The starting design was a 64-residue, three-helix minibinder directed against a response regulator transcription factor from a Leptospiraceae bacterium.

Target sequence: MSLSMPDANPKRILFADDHPLVLSGLKSAIMQTADLEWLGAVHTCVALKSRLQKEPVPDLALIDIWLADGIVFTVLHDLFRQNLLPAFAILTGSRDWSHLNQAQQAGAKGYILKEEKPEAIVDSIRRILKGELVFPAGTGSQSEQETLSPDLVKAYHSLSKREKQLLLYIARGYLNREIGEYLNISIRTVENHRARIAEKLGARSPVQLTTMAIQLRDLLENDS

Starting binder: MSLEELAERFLKEFREEVKDIPEAFPLYFALKRRLERARTPEEARRIYERALRELEAVLREARQ

Modelled complex:
Amino acid sequence: MSLSMPDANPKRILFADDHPLVLSGLKSAIMQTADLEWLGAVHTCVALKSRLQKEPVPDLALIDIWLADGIVFTVLHDLFRQNLLPAFAILTGSRDWSHLNQAQQAGAKGYILKEEKPEAIVDSIRRILKGELVFPAGTGSQSEQETLSPDLVKAYHSLSKREKQLLLYIARGYLNREIGEYLNISIRTVENHRARIAEKLGARSPVQLTTMAIQLRDLLENDS
Amino acid sequence: MSLEELAERFLKEFREEVKDIPEAFPLYFALKRRLERARTPEEARRIYERALRELEAVLREARQ
Repeated sequence: MSLSMPDANPKRILFADDHPLVLSGLKSAIMQTADLEWLGAVHTCVALKSRLQKEPVPDLALIDIWLADGIVFTVLHDLFRQNLLPAFAILTGSRDWSHLNQAQQAGAKGYILKEEKPEAIVDSIRRILKGELVFPAGTGSQSEQETLSPDLVKAYHSLSKREKQLLLYIARGYLNREIGEYLNISIRTVENHRARIAEKLGARSPVQLTTMAIQLRDLLENDS
Repeated sequence: MSLEELAERFLKEFREEVKDIPEAFPLYFALKRRLERARTPEEARRIYERALRELEAVLREARQ
């Protein structure tokens, strides 16, 4: 059959964006490569959802936050629930930290600014395909810390030693009563600490606080 | 069962538990990355067992 090299097949890249000039520049850049294939572009959340139900499945999708028919996060959550969400990164003009956080929560492999040169965007695509995460404060390292949003890491470093200790107990799944026993403080005091930690981390719910604690667990255990 | 088939099963089961809790989706993606690095079925099982214990804490909060 074919005598092609094992890794000779180009990686398929789908775009979801409604800005023609951005897409034209990226199409030209990808068409000049041997390792990437322009799979196409969609311009709406409806079209994105429909396209991802069809073959071929992209190896990576580059998705703008704002498409012609709205913000993409609801559709990304729907695709996740249906097991149709491929590897993806956000490609956007937004520098809003809340959008960065939402992208990471939705499982994005990167957050790339459209104002980057097409060659830099292609380089970011290649890094993501190799398993790297590409975020504004990210690195080429494969450490577990690279999976954390820059805002979460910064907030982690603003926590006191006591706050980090309590957060580690949360990550380990201890009940507020158990935390109070270990720290020799009342359950009410534990609740007050949790509220302050949640405020510092930007957690909007107890579920999110516990998820963030788990995400930080390796950092917390290293500091303990 | 092959390592890949085991990892796919673990991810499918985990997704069913978190699919209605978007705040917990990071746990799924962390599990996926760790399973991709696993070299043996035994390592994959240990990774999944840890993920289930962490998920229990999140589900407990979600029920309150």

Binder helices 2 and 3 lay against the target's helical stretch from Pro206 to Asp218 and the loop around Gly173, while helix 1 and part of helix 2 met target Phe80. Below, residues numbered up to 64 belong to the binder and higher numbers to the target. Every structure and every effect of a replacement was computed, and none was measured.

## Mutant 1: positions 25 and 33

Arginine went in place of Phe25, which lay against His77 and Phe80, and glutamine in place of Arg33, which touched Thr147. As a result, much predicted affinity was lost. No reliable binding arrangement emerged, so contacts offered no explanation. The starting design remained the incumbent, the best so far.

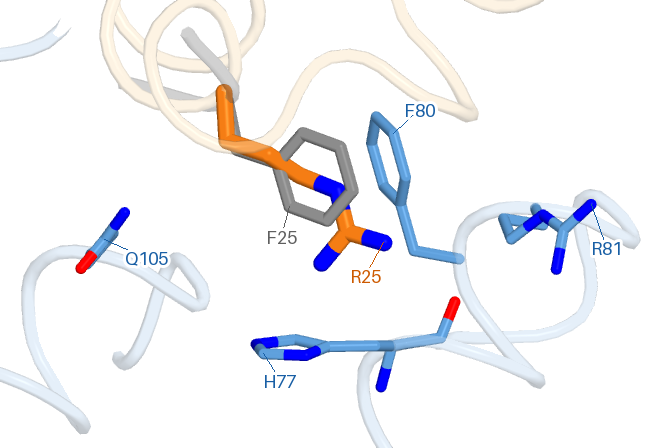
Arginine (orange) in place of Phe25 (gray), overlaid on the earlier pose beside target His77 and Phe80 (blue). Throughout, dashed lines are the polar contacts of just the one model drawn; the text counts only contacts that most of the models share.

## Mutant 2: positions 23 and 57

Aspartate was put in place of Glu23, which hydrogen-bonded to Ser205 and Thr211, and isoleucine in place of Ala57, which grazed Gly173 and Thr210. With these replacements, the modelled complex seemed far more tightly bound, and the mutant became the incumbent. Asp23 kept the old contacts, Ile57 reached Arg172, Gly173 and Ile214, and Glu61 gained a hydrogen bond to Thr210. The larger hydrophobic side chain plausibly filled a gap, though neither replacement was tested alone.

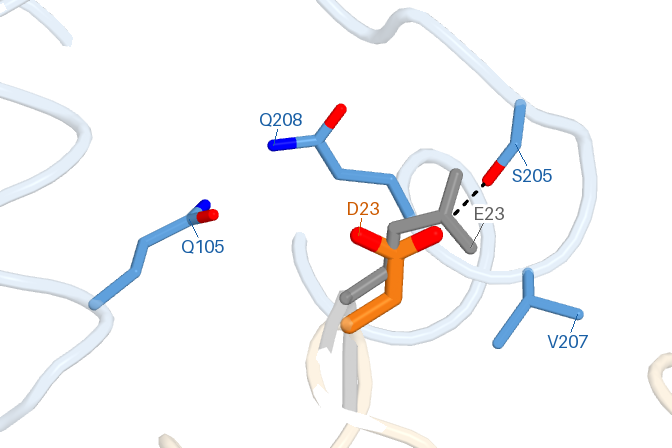
Aspartate in place of Glu23, with target Ser205, Val207 and Gln208.

## Mutant 3: positions 25 and 27

This mutant had methionine in place of Phe25, the partner of His77 and Phe80, and alanine in place of Leu27, which rested on Thr211 and Ile214. Its predicted affinity was far lower than the incumbent's. Met25 found no lasting partner, and Ala27 only brushed Thr211, probably too short to cover the nonpolar surface there.

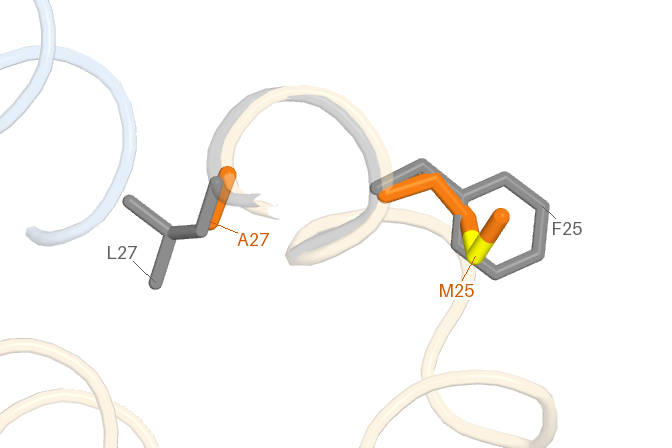
Methionine in place of Phe25 and alanine in place of Leu27, with no target residue near enough to draw.

## Mutant 4: positions 25 and 62

Methionine in place of Phe25 was now paired with methionine in place of Ala62, which skimmed Val207. Bearing these, the binder was predicted to bind more strongly, and it became the incumbent. Neither methionine made substantial contact, but the binder shifted: Arg15 left Phe80 and Asn83, while Gln64 met Leu175 and hydrogen-bonded to the Asn176 backbone. Phe25 thus appeared dispensable, implicating Ala27 in the previous loss.

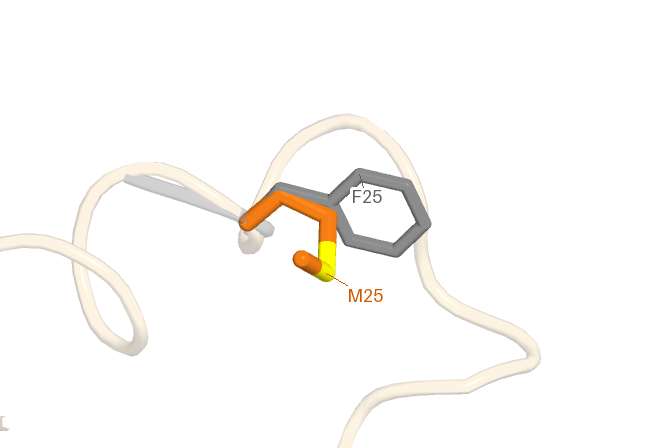
Methionine in place of Phe25, with no target residue near enough to draw.

## Mutant 5: positions 21 and 27

Alanine went in place of Ile21, which grazed Val207, and isoleucine in place of Leu27, the partner of Thr211 and Ile214. Predicted binding deteriorated sharply. Ala21 had no stable contact, Ile27 scarcely reached either partner, and the shifted binder lost the Glu61 bond to Thr210. Leucine's shape may have mattered as much as its hydrophobicity.

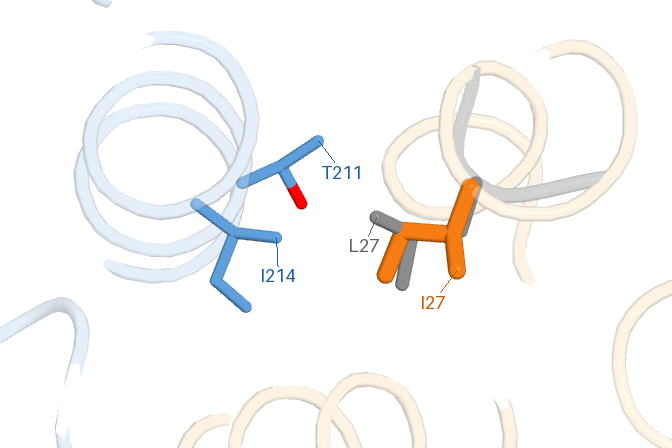
Isoleucine in place of Leu27, with target Thr211 and Ile214.

## Mutant 6: positions 43 and 60

Tyrosine was put in place of Glu43, which brushed Ala137, and histidine in place of Arg60, which touched Leu175, hydrogen-bonded to the Gly173 backbone and paired with Glu178. The result was a large loss of predicted affinity. Tyr43 found no partner, His60 kept only Leu175, and Gln64 left Asn176. Histidine, shorter and mostly uncharged, probably could not sustain arginine's polar links.

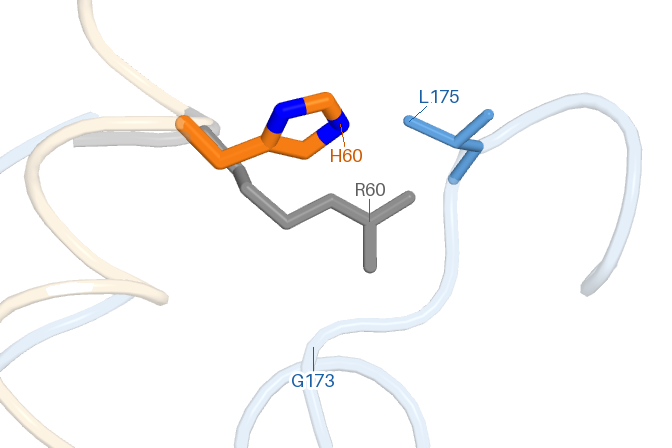
Histidine in place of Arg60, with target Gly173 and Leu175.

## Mutant 7: positions 53 and 64

Leucine stood in place of Arg53, which had no regular partner, and glutamate in place of Gln64, which engaged Leu175 and Asn176. With this pair, the modelled complex seemed much more loosely bound. The binder moved, Leu53 met Trp97, and Glu64 retained only Leu175. Glutamate lacks the amide hydrogens that may have served the Asn176 backbone.

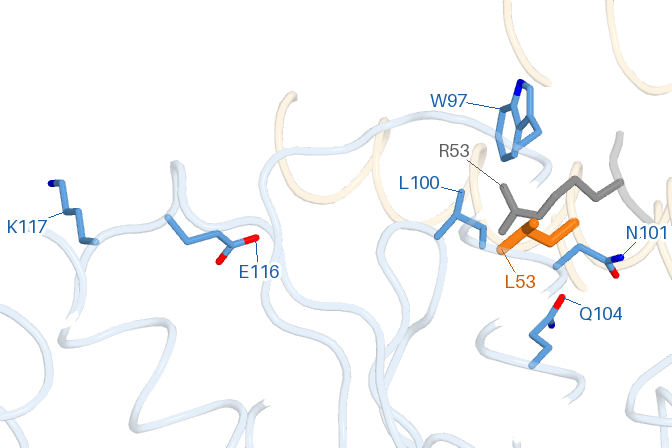
Leucine in place of Arg53, with target Trp97, Leu100 and Asn101.

## Mutant 8: positions 27 and 43

Glutamine went in place of both Leu27, on Thr211 and Ile214, and Glu43, at the fringe of Ala137. Computed affinity was far below the incumbent's. Gln43 had no lasting contact, Gln27 held only Ile214, and Asp23 and Pro26 also let go of Thr211. A polar amide apparently suited this patch poorly.

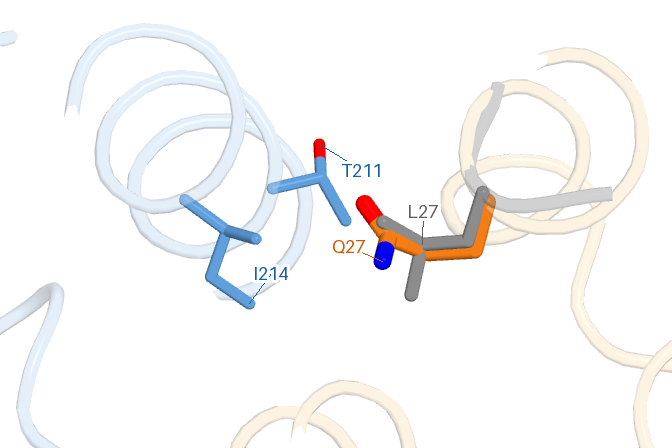
Glutamine in place of Leu27, with target Thr211 and Ile214.

## Mutant 9: positions 25 and 39

This mutant carried proline in place of Met25 and lysine in place of Arg39; neither old residue had a steady partner. So altered, the binder was expected to bind less strongly. Lys39 stayed free and Pro25 touched Phe80, but Pro26 left Gln215 and Leu27 left Thr211. A second consecutive proline may have distorted the start of helix 2.

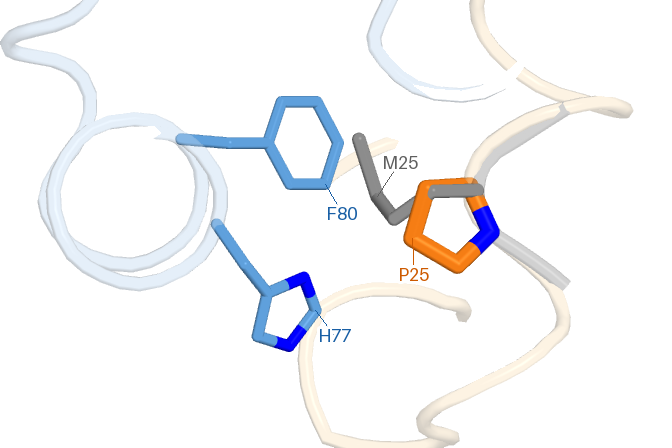
Proline in place of Met25, with target His77 and Phe80.

## Mutant 10: positions 33 and 53

Glutamate was put in place of Arg33, by then hydrogen-bonded to Thr147, and methionine in place of the unengaged Arg53. Predicted binding held about steady, and the incumbent stayed. Glu33 merely grazed Glu146 and Thr147, and Met53 found no partner, suggesting that neither arginine was essential.

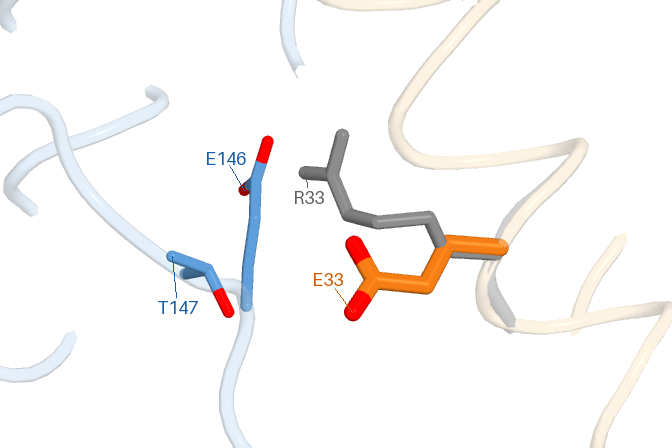
Glutamate in place of Arg33, with target Glu146 and Thr147.

## Mutant 11: positions 43 and 64

Alanine in place of Glu43, which brushed Ala137, accompanied glutamate in place of Gln64, the partner of Leu175 and Asn176. Predicted affinity fell steeply as a result. Ala43 made no stable contact, Glu64 again lost Asn176, and Glu61 lost its bond to Thr210. Two large losses with different companions cast suspicion on Glu64.

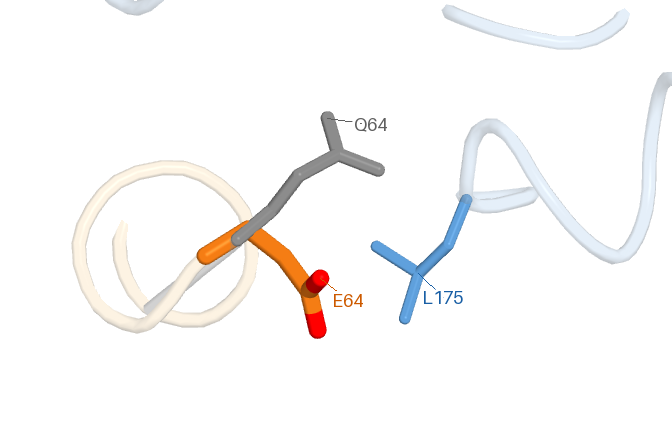
Glutamate in place of Gln64, with target Leu175.

## Mutant 12: positions 15 and 54

Glutamine went in place of Arg15, by then without a partner, and aspartate in place of Glu54, which lay against Ile214. With these, the modelled complex seemed more tightly bound, and the mutant became the incumbent. Gln15 remained free. In a shifted pose, Asp54 kept Ile214 and restored a salt bridge to Arg217 that had lapsed in mutant 2. That charge may have offset the approach of Arg50 to Arg217, though the replacements were not separated.

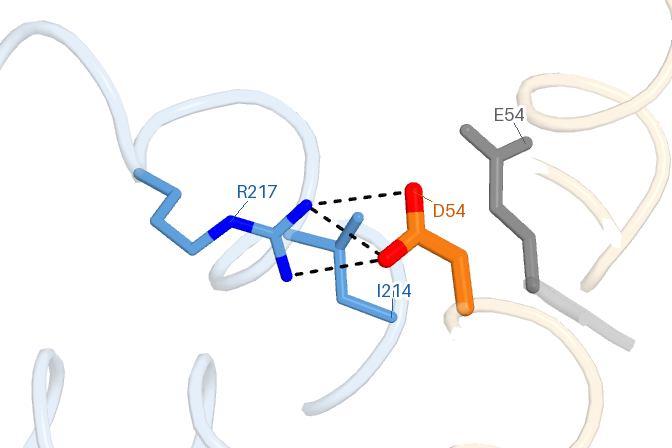
Aspartate in place of Glu54, with target Ile214 and Arg217.

## Mutant 13: positions 23 and 33

Histidine stood in place of Asp23, which engaged Ser205, Val207, Gln208 and Thr211, and glutamine in place of Arg33, which bonded to Thr147. Predicted affinity was lower than the incumbent's. His23 kept both hydrogen bonds but traded Val207 for Phe80, and Gln33 only skimmed Ser143 and Thr147. The ring perhaps fitted less well than a small acid, although Gln33 may have contributed.

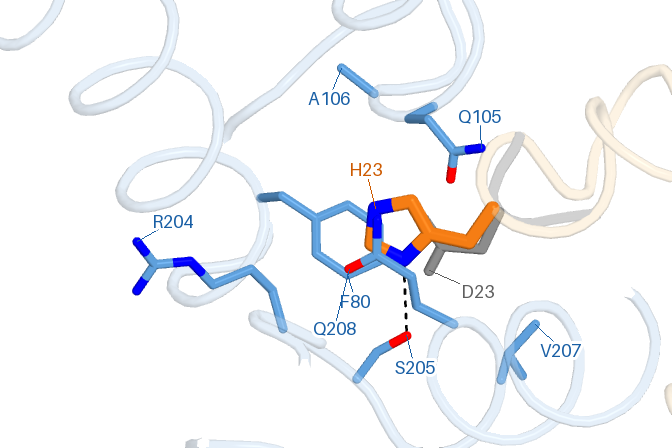
Histidine in place of Asp23, with target Phe80, Ser205, Val207 and Gln208.

## Mutant 14: positions 57 and 62

Serine was put in place of Ile57, which contacted Arg172, Gly173 and Ile214, and phenylalanine in place of Met62, by then resting on Val207. Bearing both, the binder was predicted to bind far less strongly. Phe62 kept Val207, but Ser57 hardly reached Gly173 and Thr210, and Arg50 and Gln64 lost contacts. The small polar residue probably reopened the gap isoleucine had filled.

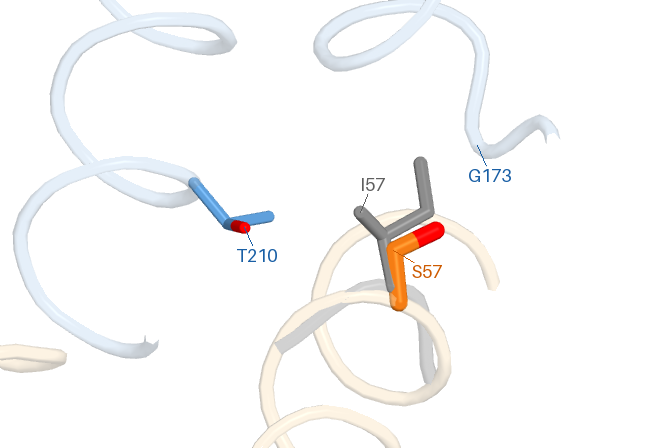
Serine in place of Ile57, with target Gly173 and Thr210.

## Mutant 15: positions 4 and 52

Arginine went in place of Glu4 and glutamate in place of Leu52, neither of which consistently touched the target. Predicted binding deteriorated. The new residues also lacked partners, so their contacts did not explain it. A charge at position 52 may have disturbed the binder's own packing.

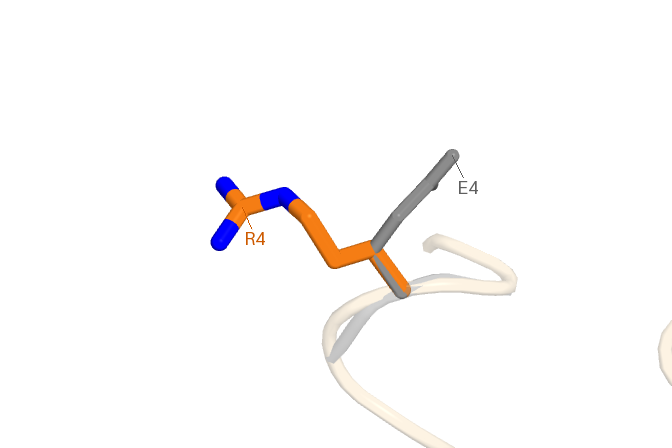
Arginine in place of Glu4, with no target residue near enough to draw.

## Mutant 16: positions 21 and 27

This mutant had leucine in place of Ile21, which grazed Val207, and tyrosine in place of Leu27, on Thr211 and Ile214. In consequence, a large share of predicted affinity was lost. Leu21 brushed His77, and Tyr27 kept both partners and hydrogen-bonded to Thr211. However, the binder shifted and Asp23 lost both its hydrogen bonds, possibly displaced by the bulky ring.

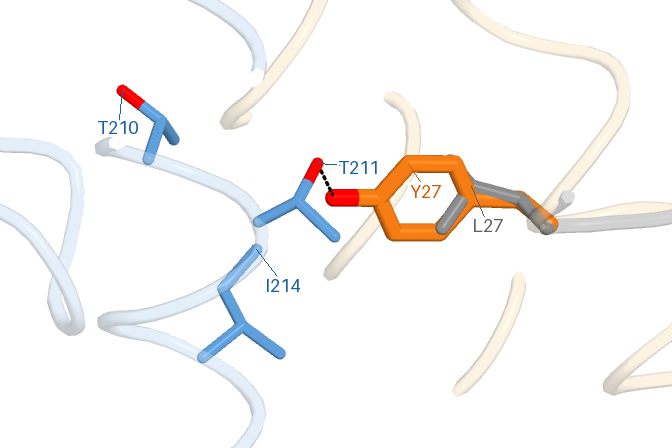
Tyrosine in place of Leu27, with target Thr210, Thr211 and Ile214.

## What the predictions favored

The best design was mutant 12, carrying Gln15, Asp23, Met25, Asp54, Ile57 and Met62. It had a confidently modelled interface and far stronger predicted binding than the start.

Final binder: MSLEELAERFLKEFQEEVKDIPDAMPLYFALKRRLERARTPEEARRIYERALRDLEIVLREMRQ

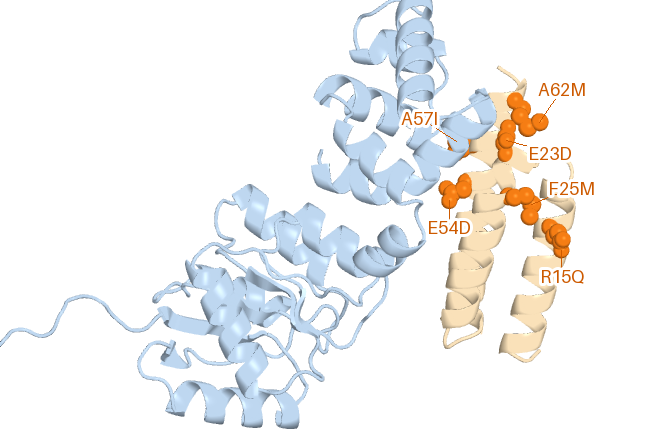
The whole final complex, with the target pale blue, the binder pale orange and the changed side chains as orange spheres.

The predictions favored a well-fitted hydrophobic center: Pro26 and Leu27 over target Thr211, with Leu27 and Ile57 meeting Ile214. Around it they favored polar anchors: Asp23 at Ser205, Asp54 at Arg217, Glu61 at Arg194 and Thr210, and Arg60 and Gln64 along the target's Gly173 to Asn176 stretch. Contact with Phe80 appeared dispensable, and positions 33 and 53 tolerated some change.

Because replacements came in pairs, individual blame remained an inference. The predictions weighed most consistently against departing from leucine at 27 and against glutamate at 64. On thinner evidence, they disfavored serine at 57, histidine at 23 or 60, arginine or proline at 25, and a charge at 52.